Scientist: The target is a GrlR family regulatory protein from Alcaligenes: MLDGFWTVSFSATTDMGAGVIAIQGGKATGGDSSFTYIGTITEDESGNFAGELKVDRHNNLLPAVIPGMDNYTLAISGRVSGASFEATGRVKGNESIQMTIKGKKVA

The starting nanobody, numbered sequentially like the target rather than by an antibody scheme, is: QVQLVESGGGSVQAGGSLRLSCAASGRIDSGYFMAWFRQAPGKERENVAVIIWAFGFTYYAESVKGRFTISRDNAKNTVYLQMNSLKPEDTAVYYCAAIDLGSRRTTEKLGKIYWGQGTQVTVSS

Predicted complex (target, then binder):
């Protein structure tokens, strides 16, 4: 079940990062020290999920994980099992750019 | 390493207010999220509110939105939870947490969470 508060790690070819995300009723809200994540995620009965996250910079403390990209939308697909999930995010408008996302439920 | 000490818990009648404090020892920087969680008897621990230390991003659980406010005092290295319009359903042990997002090269520490010992809040009807 995706509803909850999560720590997430995400990695792309050249870099990686971490953040937090709260998911409630299909709404996802979160961020890290330099970026916000806001979007919608729909989970099916088997624990598969899909959605979109808008990623926006809110300060200049950390470099972007995807070089040169400060604002973008990720198309998300993944699977939740217990207190963990794994997902892939693909940048809308340039789907060759993708990242692996892993989550651990805090509560 | 970060150590957290909560204070300000206690008993209050419904409709009342309490202010919880969480004093951090050690360095809190832009890489930390501070949060409040609570655990009521017989229930799983739940997130109540989150604040990014360096930036004013906040999140609130729907059950407390509009009634609770998370804030911080940089000079005192302290995070607060102002709880207004308290209800019996708010009765719980409240925990402060510091969530260390780590550096980009230390993913093994991603999501490391430092917890306080908790402070009891009891709201009587």
């Amino acid at each position: 079940m995706l509803d909850g508060f999560w720590t997430v790690s995400f990695s792309a070819t050249t870099d990686m990062g971490a953040g937090v995300i709260a998911i409630q009723g299909g709404k996802a809200t979160g961020g890290d020290s330099s970026f916000t994540y806001i979007g919608t995620i729909t989970e099916d009965e088997s624990g598969n999920f899909a959605g979109e996250l808008k990623v926006d910079r809110h300060n200049n403390l950390l470099p972007a994980v995807i070089p040169g990209m400060d604002n973008y939308t990720l198309a998300i697909s993944g699977r939740v099992s217990g207190a963990s999930f794994e997902a892939t995010g693909r940048v809308k408008g340039n789907e060759s750019i993708q990242m692996t996302i892993k989550g651990k439920k805090v509560a | 390493q970060v150590q957290l000490v909560e204070s300000g818990g206690g008993s209050v009648q419904a409709g009342g207010s309490l202010r919880l404090s969480c004093a951090a020892s050690g360095r809190i920087d832009s890489g930390y999220f501070m949060a409040w969680f609570r655990q009521a008897p017989g229930k799983e621990r739940e997130n109540v509110a989150v604040i990014i230390w360096a930036f004013g991003f906040t999140y609130y659980a729907e059950s407390v939105k509009g009634r609770f406010t998370i804030s911080r005092d940089n000079a005192k290295n302290t995070v607060y939870l102002q709880m207004n319009s308290l209800k019996p359903e708010d009765t719980a042990v409240y925990y402060c947490a510091a969530i260390d997002l780590g550096s980009r090269r230390t993913t093994e520490k991603l999501g490391k969470i430092y917890w306080g010992q908790g402070t009891q809040v009891t709201v009587s009807s």

How does it sit?

Colleague: Every structure and outcome here is computed, and none is measured. The nanobody covers a face made mostly of strands. Its framework residues Phe37 and Trp115 meet target Val106, while Phe33 in CDR1 lies on target Val20, Gly31 and Asp32. CDR2 reaches target Thr29, Thr36 and His58, and CDR3 stretches from target Phe5 across Ala18 to Pro63.

Scientist: The first trial combines I52H, F55R, R104Y and L110Y. What do the original residues touch?

Colleague: Ile52 grazes target Asp32 and His58, Phe55 rests on His58, Arg104 hydrogen-bonds to the Met16 and Pro63 backbones, and Leu110 covers Ser9 and Ala18. The set is predicted to impair binding severely. No reliable pose emerges, so the cause stays open.

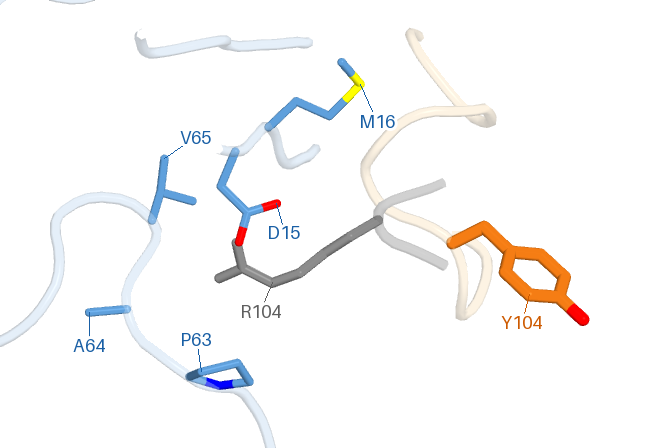
R104Y overlaid on the earlier pose near target Met16 and Pro63, with the old side chain gray, the new orange and the target blue. Only one of the repeated predictions is pictured each time, with dashes for its possible hydrogen bonds; only those that persist from model to model count as bonds in the text.

Scientist: What about F57L, L101F, R104H and L110V?

Colleague: Besides those Arg104 and Leu110 contacts, Phe57 lies on target Thr29 and Thr36, and Leu101 on Ala18 and Gly19. These substitutions are predicted to impair binding. Again the placement is too uncertain to interpret.

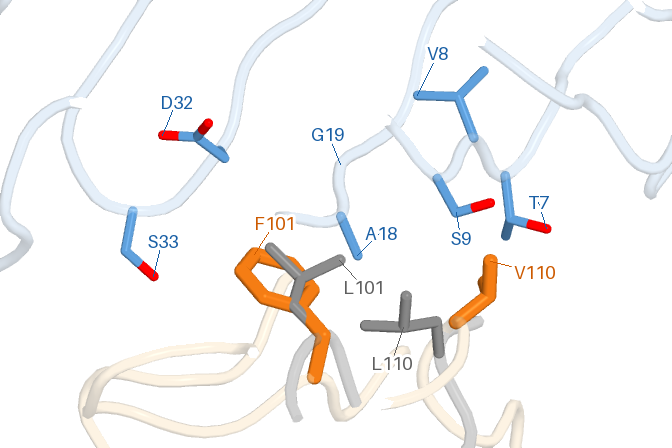
L101F and L110V beside target Ser9, Ala18 and Gly19.

Scientist: And F33N with F55Y?

Colleague: Phe33 covers target Val20, Gly31 and Asp32, and Phe55 meets His58. Predicted binding is greatly impaired, with no dependable pose. Small, polar asparagine may cover that patch poorly, though F55Y could contribute.

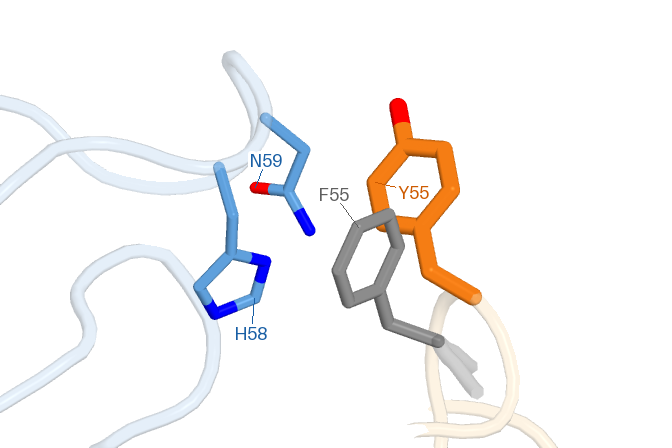
F55Y overlaid on the earlier pose beside target His58 and Asn59.

Scientist: Next come G56D and R104T.

Colleague: Gly56 has no lasting contact, while Arg104 bonds to the target backbone. The pair is predicted to improve binding and enters the parent sequence. Asp56 stays free and Thr104 only brushes target Leu62, but binder Arg105 now packs on Leu62 and forms a salt bridge with Asp32. Shortening residue 104 may let its neighbor settle there.

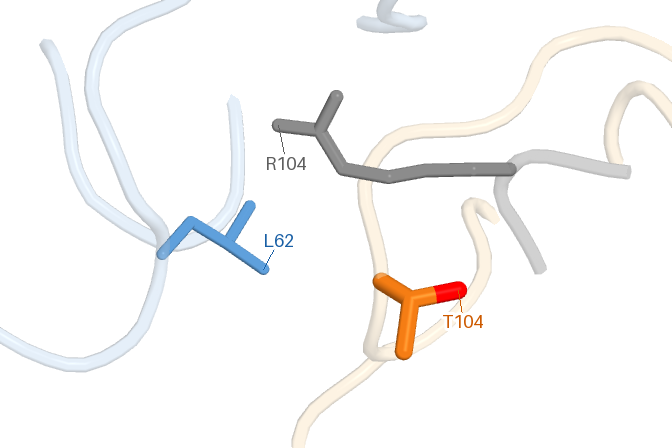
R104T near target Leu62, with the old binder overlaid on the new pose.

Scientist: How do I99D and R105L fare?

Colleague: Ile99 sits on target Phe5 and Val20. Arg105 holds Asp32, bonds to the Pro63 backbone and lies against Asp15, Leu62 and Val65. Replacing both is predicted to impair binding heavily, leaving no credible pose. Aspartate would bring charge to a greasy patch, and leucine cannot form a salt bridge; either could be costly.

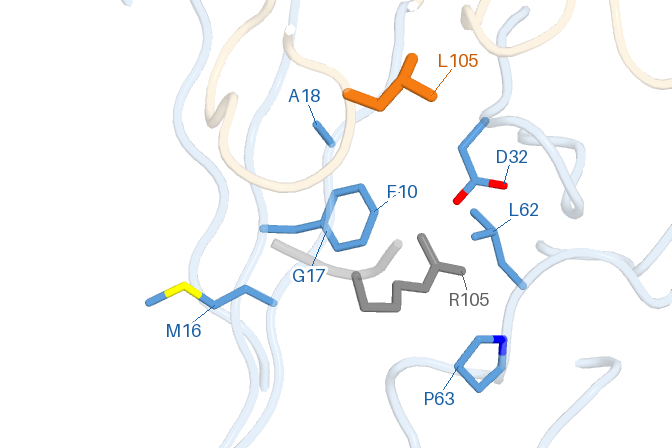
R105L overlaid on the earlier pose near target Asp32, Leu62 and Pro63.

Scientist: What does G111P do alone?

Colleague: Gly111, in CDR3, has no regular partner. Proline is predicted to improve binding and is kept. It packs on target Thr7 and Ala18, although binder Leu110 leaves Ala18, and Arg105 gains a backbone bond to target Met16. The ring probably fills spare space while stiffening the loop.

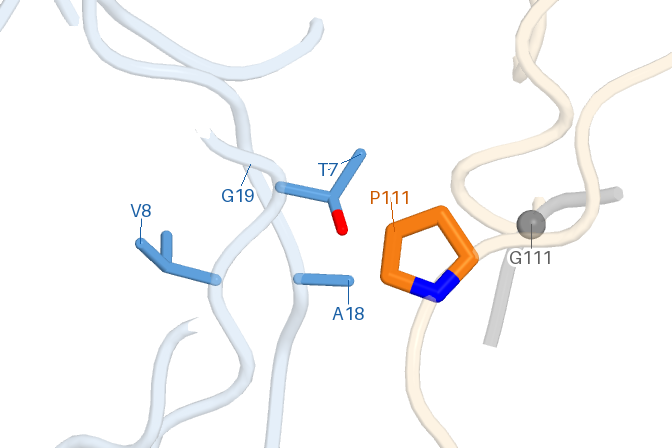
G111P beside target Thr7 and Ala18.

Scientist: Now take G31R, I52V, L101F and R105P.

Colleague: Binder Gly31 skims target Ser33, Ile52 skims Asp32 and His58, Leu101 covers Ala18 and Gly19, and Arg105 anchors around Asp32. The prediction is sharply impaired binding. Phe101 touches more of the target, but Pro105 holds nothing, and binder Ser30 loses its hydrogen bond to target Ser33. Losing the arginine's network is a plausible cause.

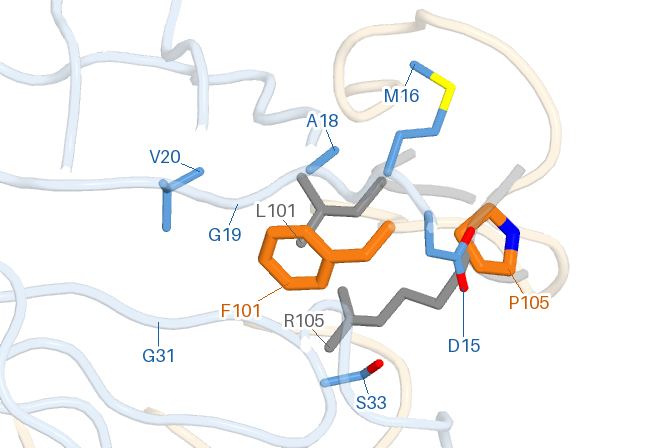
R105P and L101F near target Met16, Ala18 and Gly19.

Scientist: Does F57Y with I99V matter?

Colleague: Phe57 rests on target Thr36, and Ile99 on Phe5 and Val20. Modest as they look, they are predicted to impair binding greatly. Tyr57 adds a hydrogen bond to the target Gly30 backbone, but Val99 loses Phe5 and hardly reaches Val20, and binder Ser30's bond disappears. Valine may be too short for this hydrophobic patch.

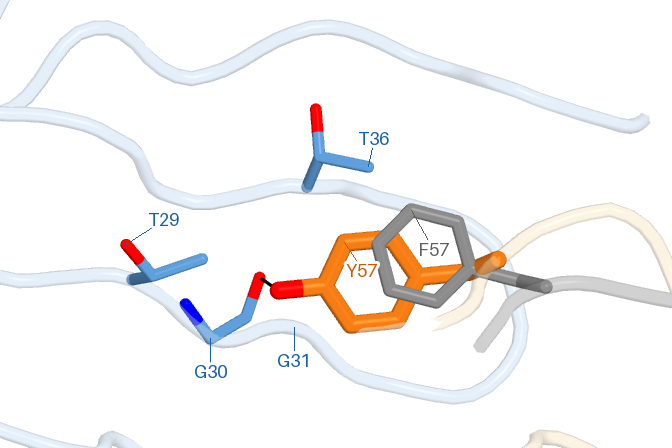
F57Y beside target Gly30 and Thr36.

Scientist: Consider F33P, F57S, T106I and T107W.

Colleague: Phe33 spans target Val20, Gly31 and Asp32, Phe57 meets Thr36, and both binder threonines graze Met16. Binding is predicted to be impaired. Trp107 gains packing on target Met16, but Pro33 keeps only Val20 and Ser57 scarcely reaches Thr36. The lost aromatic coverage probably outweighs the gains.

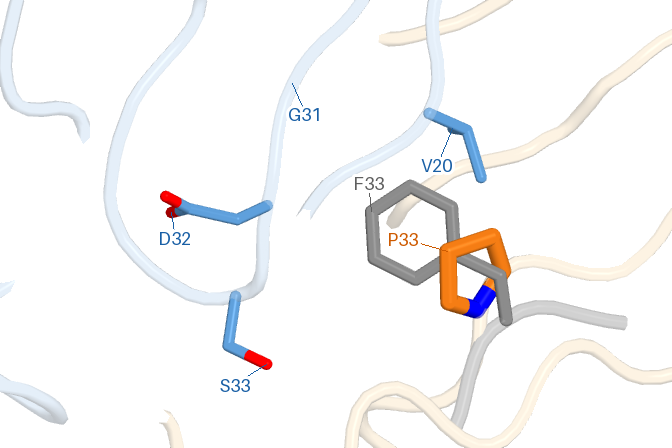
F33P beside target Val20, Gly31 and Asp32.

Scientist: What if F33N is paired with I52R?

Colleague: Phe33 has those same partners, and Ile52 lightly touches target Asp32 and His58. This is predicted to impair binding drastically, and no trustworthy pose results. Every Phe33 replacement so far accompanies a loss, suggesting that the ring matters, though none isolates it.

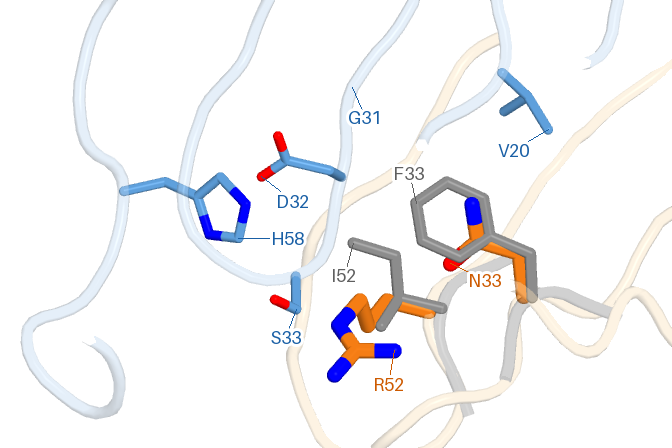
F33N and I52R near target Val20, Asp32 and His58.

Scientist: Then S30N, G31N, F57S and P111A?

Colleague: Binder Ser30 bonds through its backbone to target Ser33, which binder Gly31 grazes. Phe57 lies on target Thr36, and Pro111 on Thr7 and Ala18. The combination is predicted to impair binding substantially. Asn31 takes over bonding to target Ser33, but Ser57 makes no stable contact and Ala111 retains only Thr7. Thinner packing at both sites may be responsible.

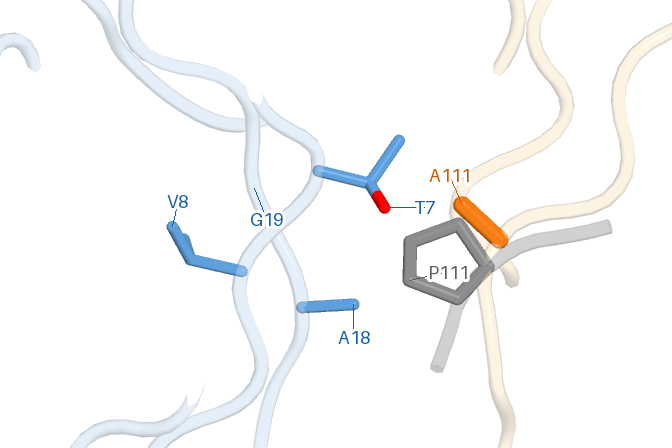
P111A beside target Thr7 and Ala18.

Scientist: How about F57W and L101V?

Colleague: Phe57 touches target Thr36, and Leu101 touches Ala18 and Gly19. Together they are predicted to improve binding, so both join the parent sequence. Trp57 packs on target Gly30, and Val101 keeps leucine's partners. A broad ring may suit the flat surface a glycine offers, but the two effects cannot be separated.

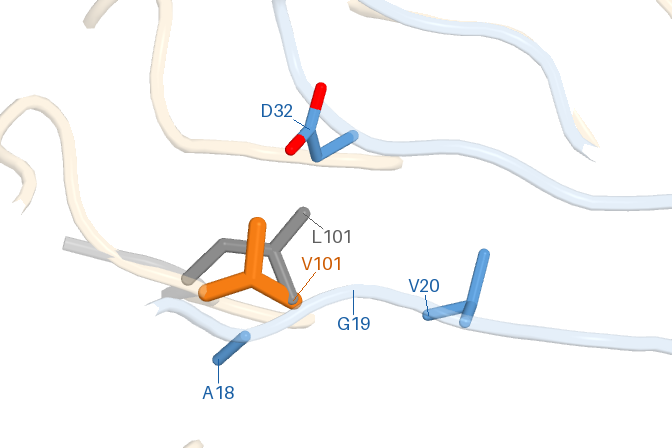
L101V beside target Ala18 and Gly19.

Scientist: What happens with Y59I, V101A, T104S and P111Y?

Colleague: Tyr59 covers target Ala22 and Thr29, Val101 covers Ala18 and Gly19, Thr104 brushes Leu62, and Pro111 meets Thr7 and Ala18. Modelled binding is badly impaired. Ile59 trades target Ala22 for Gly30, Ala101 barely reaches its partners, and Tyr111 keeps only Thr7. CDR3 seems to lose its snug fit around target Ala18.

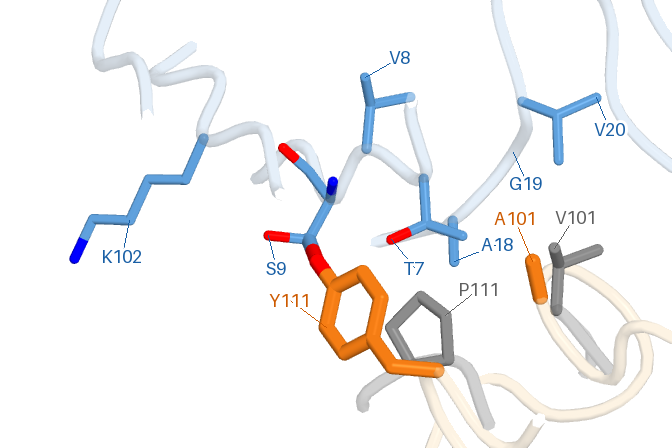
P111Y and V101A near target Thr7, Ala18 and Gly19.

Scientist: And F55G, D100R, R105K and L110F?

Colleague: Phe55 lies on target His58 and Asn59, Asp100 is free, Arg105 grips Asp32 and the Pro63 loop, and Leu110 now only grazes Ser9. The trial is predicted to impair binding. Phe110 packs widely, but Gly55 loses contact and Lys105 merely brushes target Asp15. Positive charge alone apparently cannot replace arginine's flat, multiply bonding tip.

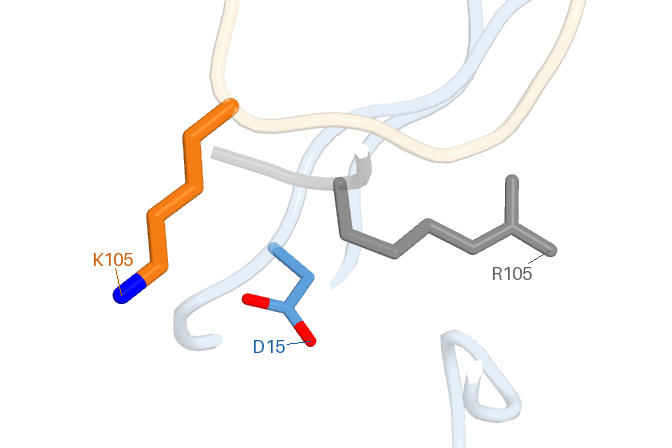
R105K near target Asp15, with the old binder overlaid on the new pose.

Scientist: Suppose L110F comes with S103K, T106K and E108D.

Colleague: Leu110, Ser103 and Thr106 lightly touch target Ser9, Leu62 and Met16 respectively, and Glu108 has no steady partner. This set is predicted to improve binding and is carried forward. Phe110 spreads over the target's Thr7 to Ser9 and Lys102 to Lys104. Binder Lys106 forms a salt bridge with target Asp15, and Asp108 makes a backbone hydrogen bond to Ser9. Both packing and polar contacts may help, this time with Arg105 retained.

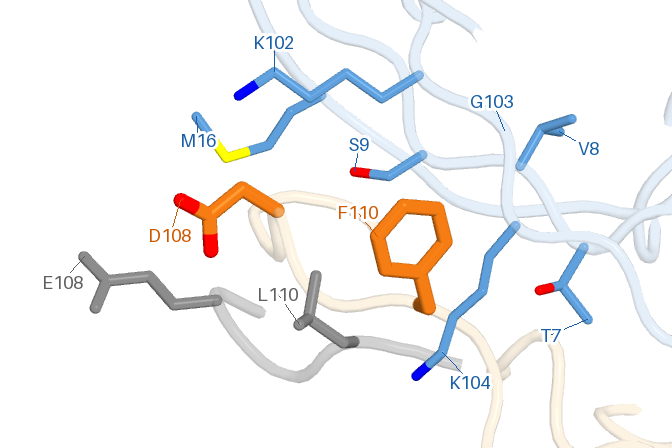
L110F and E108D near target Thr7, Ser9 and Lys102 to Lys104.

Scientist: What follows from S30A and K109E?

Colleague: Ser30 bonds to target Ser33, and Lys109 skims Ser9 and Ala18. Predicted binding is essentially unchanged, and the parent sequence stays. Ala30 only grazes target Ser33 and Leu61, while Glu109 keeps the same faint contacts. Residue 109 may be too peripheral for its charge to matter.

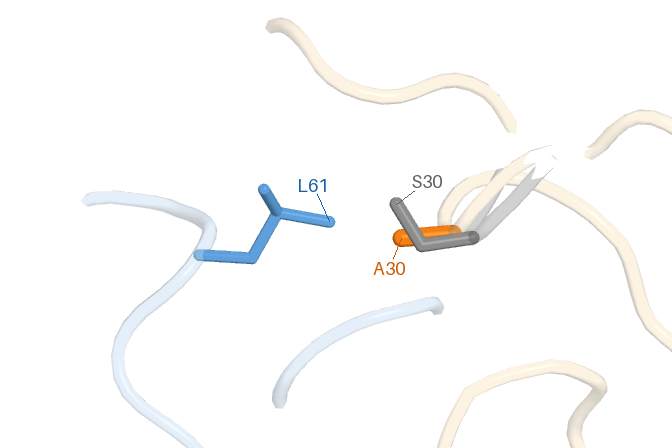
S30A beside target Leu61.

Scientist: And S30A with I52A, F55G and T107K?

Colleague: Ser30 has that same bond, Ile52 grazes target Asp32 and His58, Phe55 packs on His58, and Thr107 skims Met16 and Gly17. The four are predicted to improve binding and are adopted. Ala30 keeps the backbone bond, and Lys107 stays marginal. Ala52 and Gly55 make no lasting contact, but binder Asp56 now hydrogen-bonds to target His58 and Asn59. Removing bulk from CDR2 probably lets it approach.

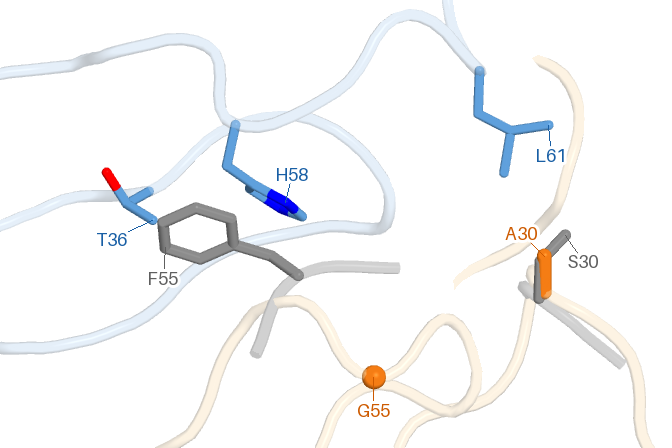
S30A and F55G near target His58 and Leu61.

Scientist: What about V50P by itself?

Colleague: Val50, in CDR2, packs on target Phe5. Proline is predicted to impair binding. It barely reaches that ring, although binder Trp57 gains target His58. Poorer hydrophobic cover is the likely reason, and proline may also strain the backbone.

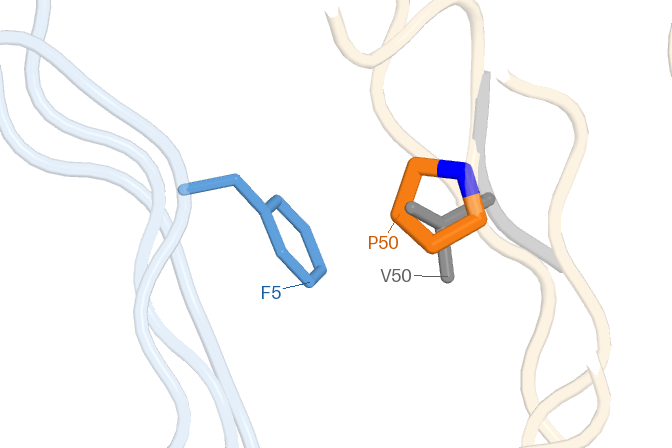
V50P beside target Phe5.

Scientist: How do T104S and P111F compare?

Colleague: Thr104 brushes target Leu62, and Pro111 sits on Thr7, Ala18 and Gly19. The pair is predicted to impair binding. Ser104 changes little. Phe111 adds target Val8, but binder Phe110 loses both Thr7 and Val8, so the neighboring rings may compete for space.

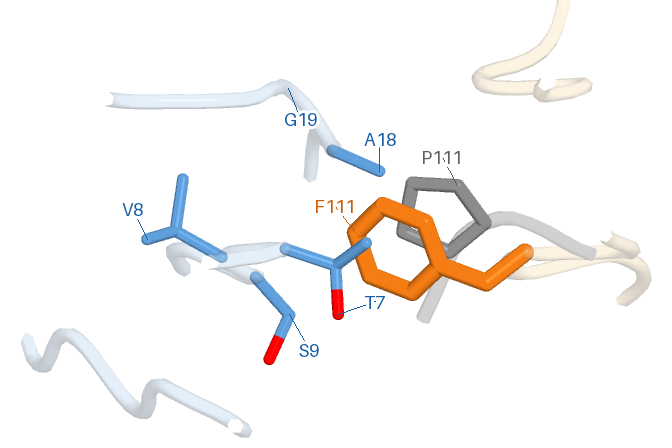
P111F near target Thr7, Val8 and Ala18.

Scientist: Which design is best overall?

Colleague: The parent sequence completed by S30A, I52A, F55G and T107K. It has a confidently modelled interface and is predicted to improve binding greatly over the start: QVQLVESGGGSVQAGGSLRLSCAASGRIDAGYFMAWFRQAPGKERENVAVIAWAGDWTYYAESVKGRFTISRDNAKNTVYLQMNSLKPEDTAVYYCAAIDVGKTRKKDKFPKIYWGQGTQVTVSS

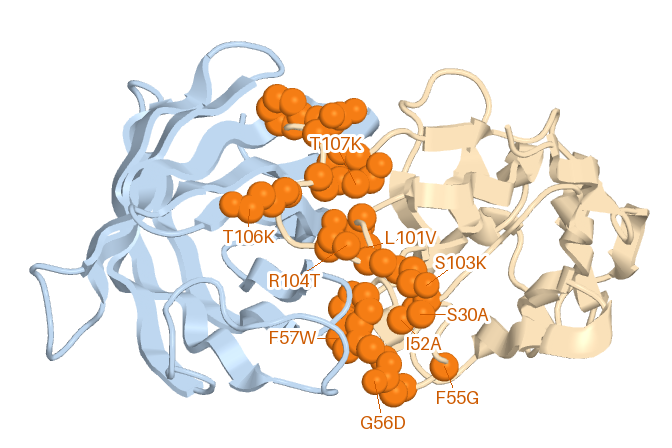
The final complex, with the target pale blue, the binder pale orange and side chains that differ from the start as orange spheres.

Scientist: So what does this target want from a binder?

Colleague: The predictions favor close hydrophobic cover of its strands: binder Phe37, Val50 and Ile99 around target Phe5, Phe33 over Val20 and Gly31, and Trp57 and Tyr59 around Thr29 and Gly30. In CDR3 they favor compact Val101 and Pro111 by target Gly19, with Phe110 across the adjoining strands. At the target's loops, they favor binder Arg105 pairing with Asp32, and Asp56, with small neighbors, bonding to His58 and Asn59.

They argue against proline at binder position 50 and, less certainly because those substitutions come in groups, against shrinking 33, 57 or 99, replacing Arg105, or putting an aromatic ring at 111.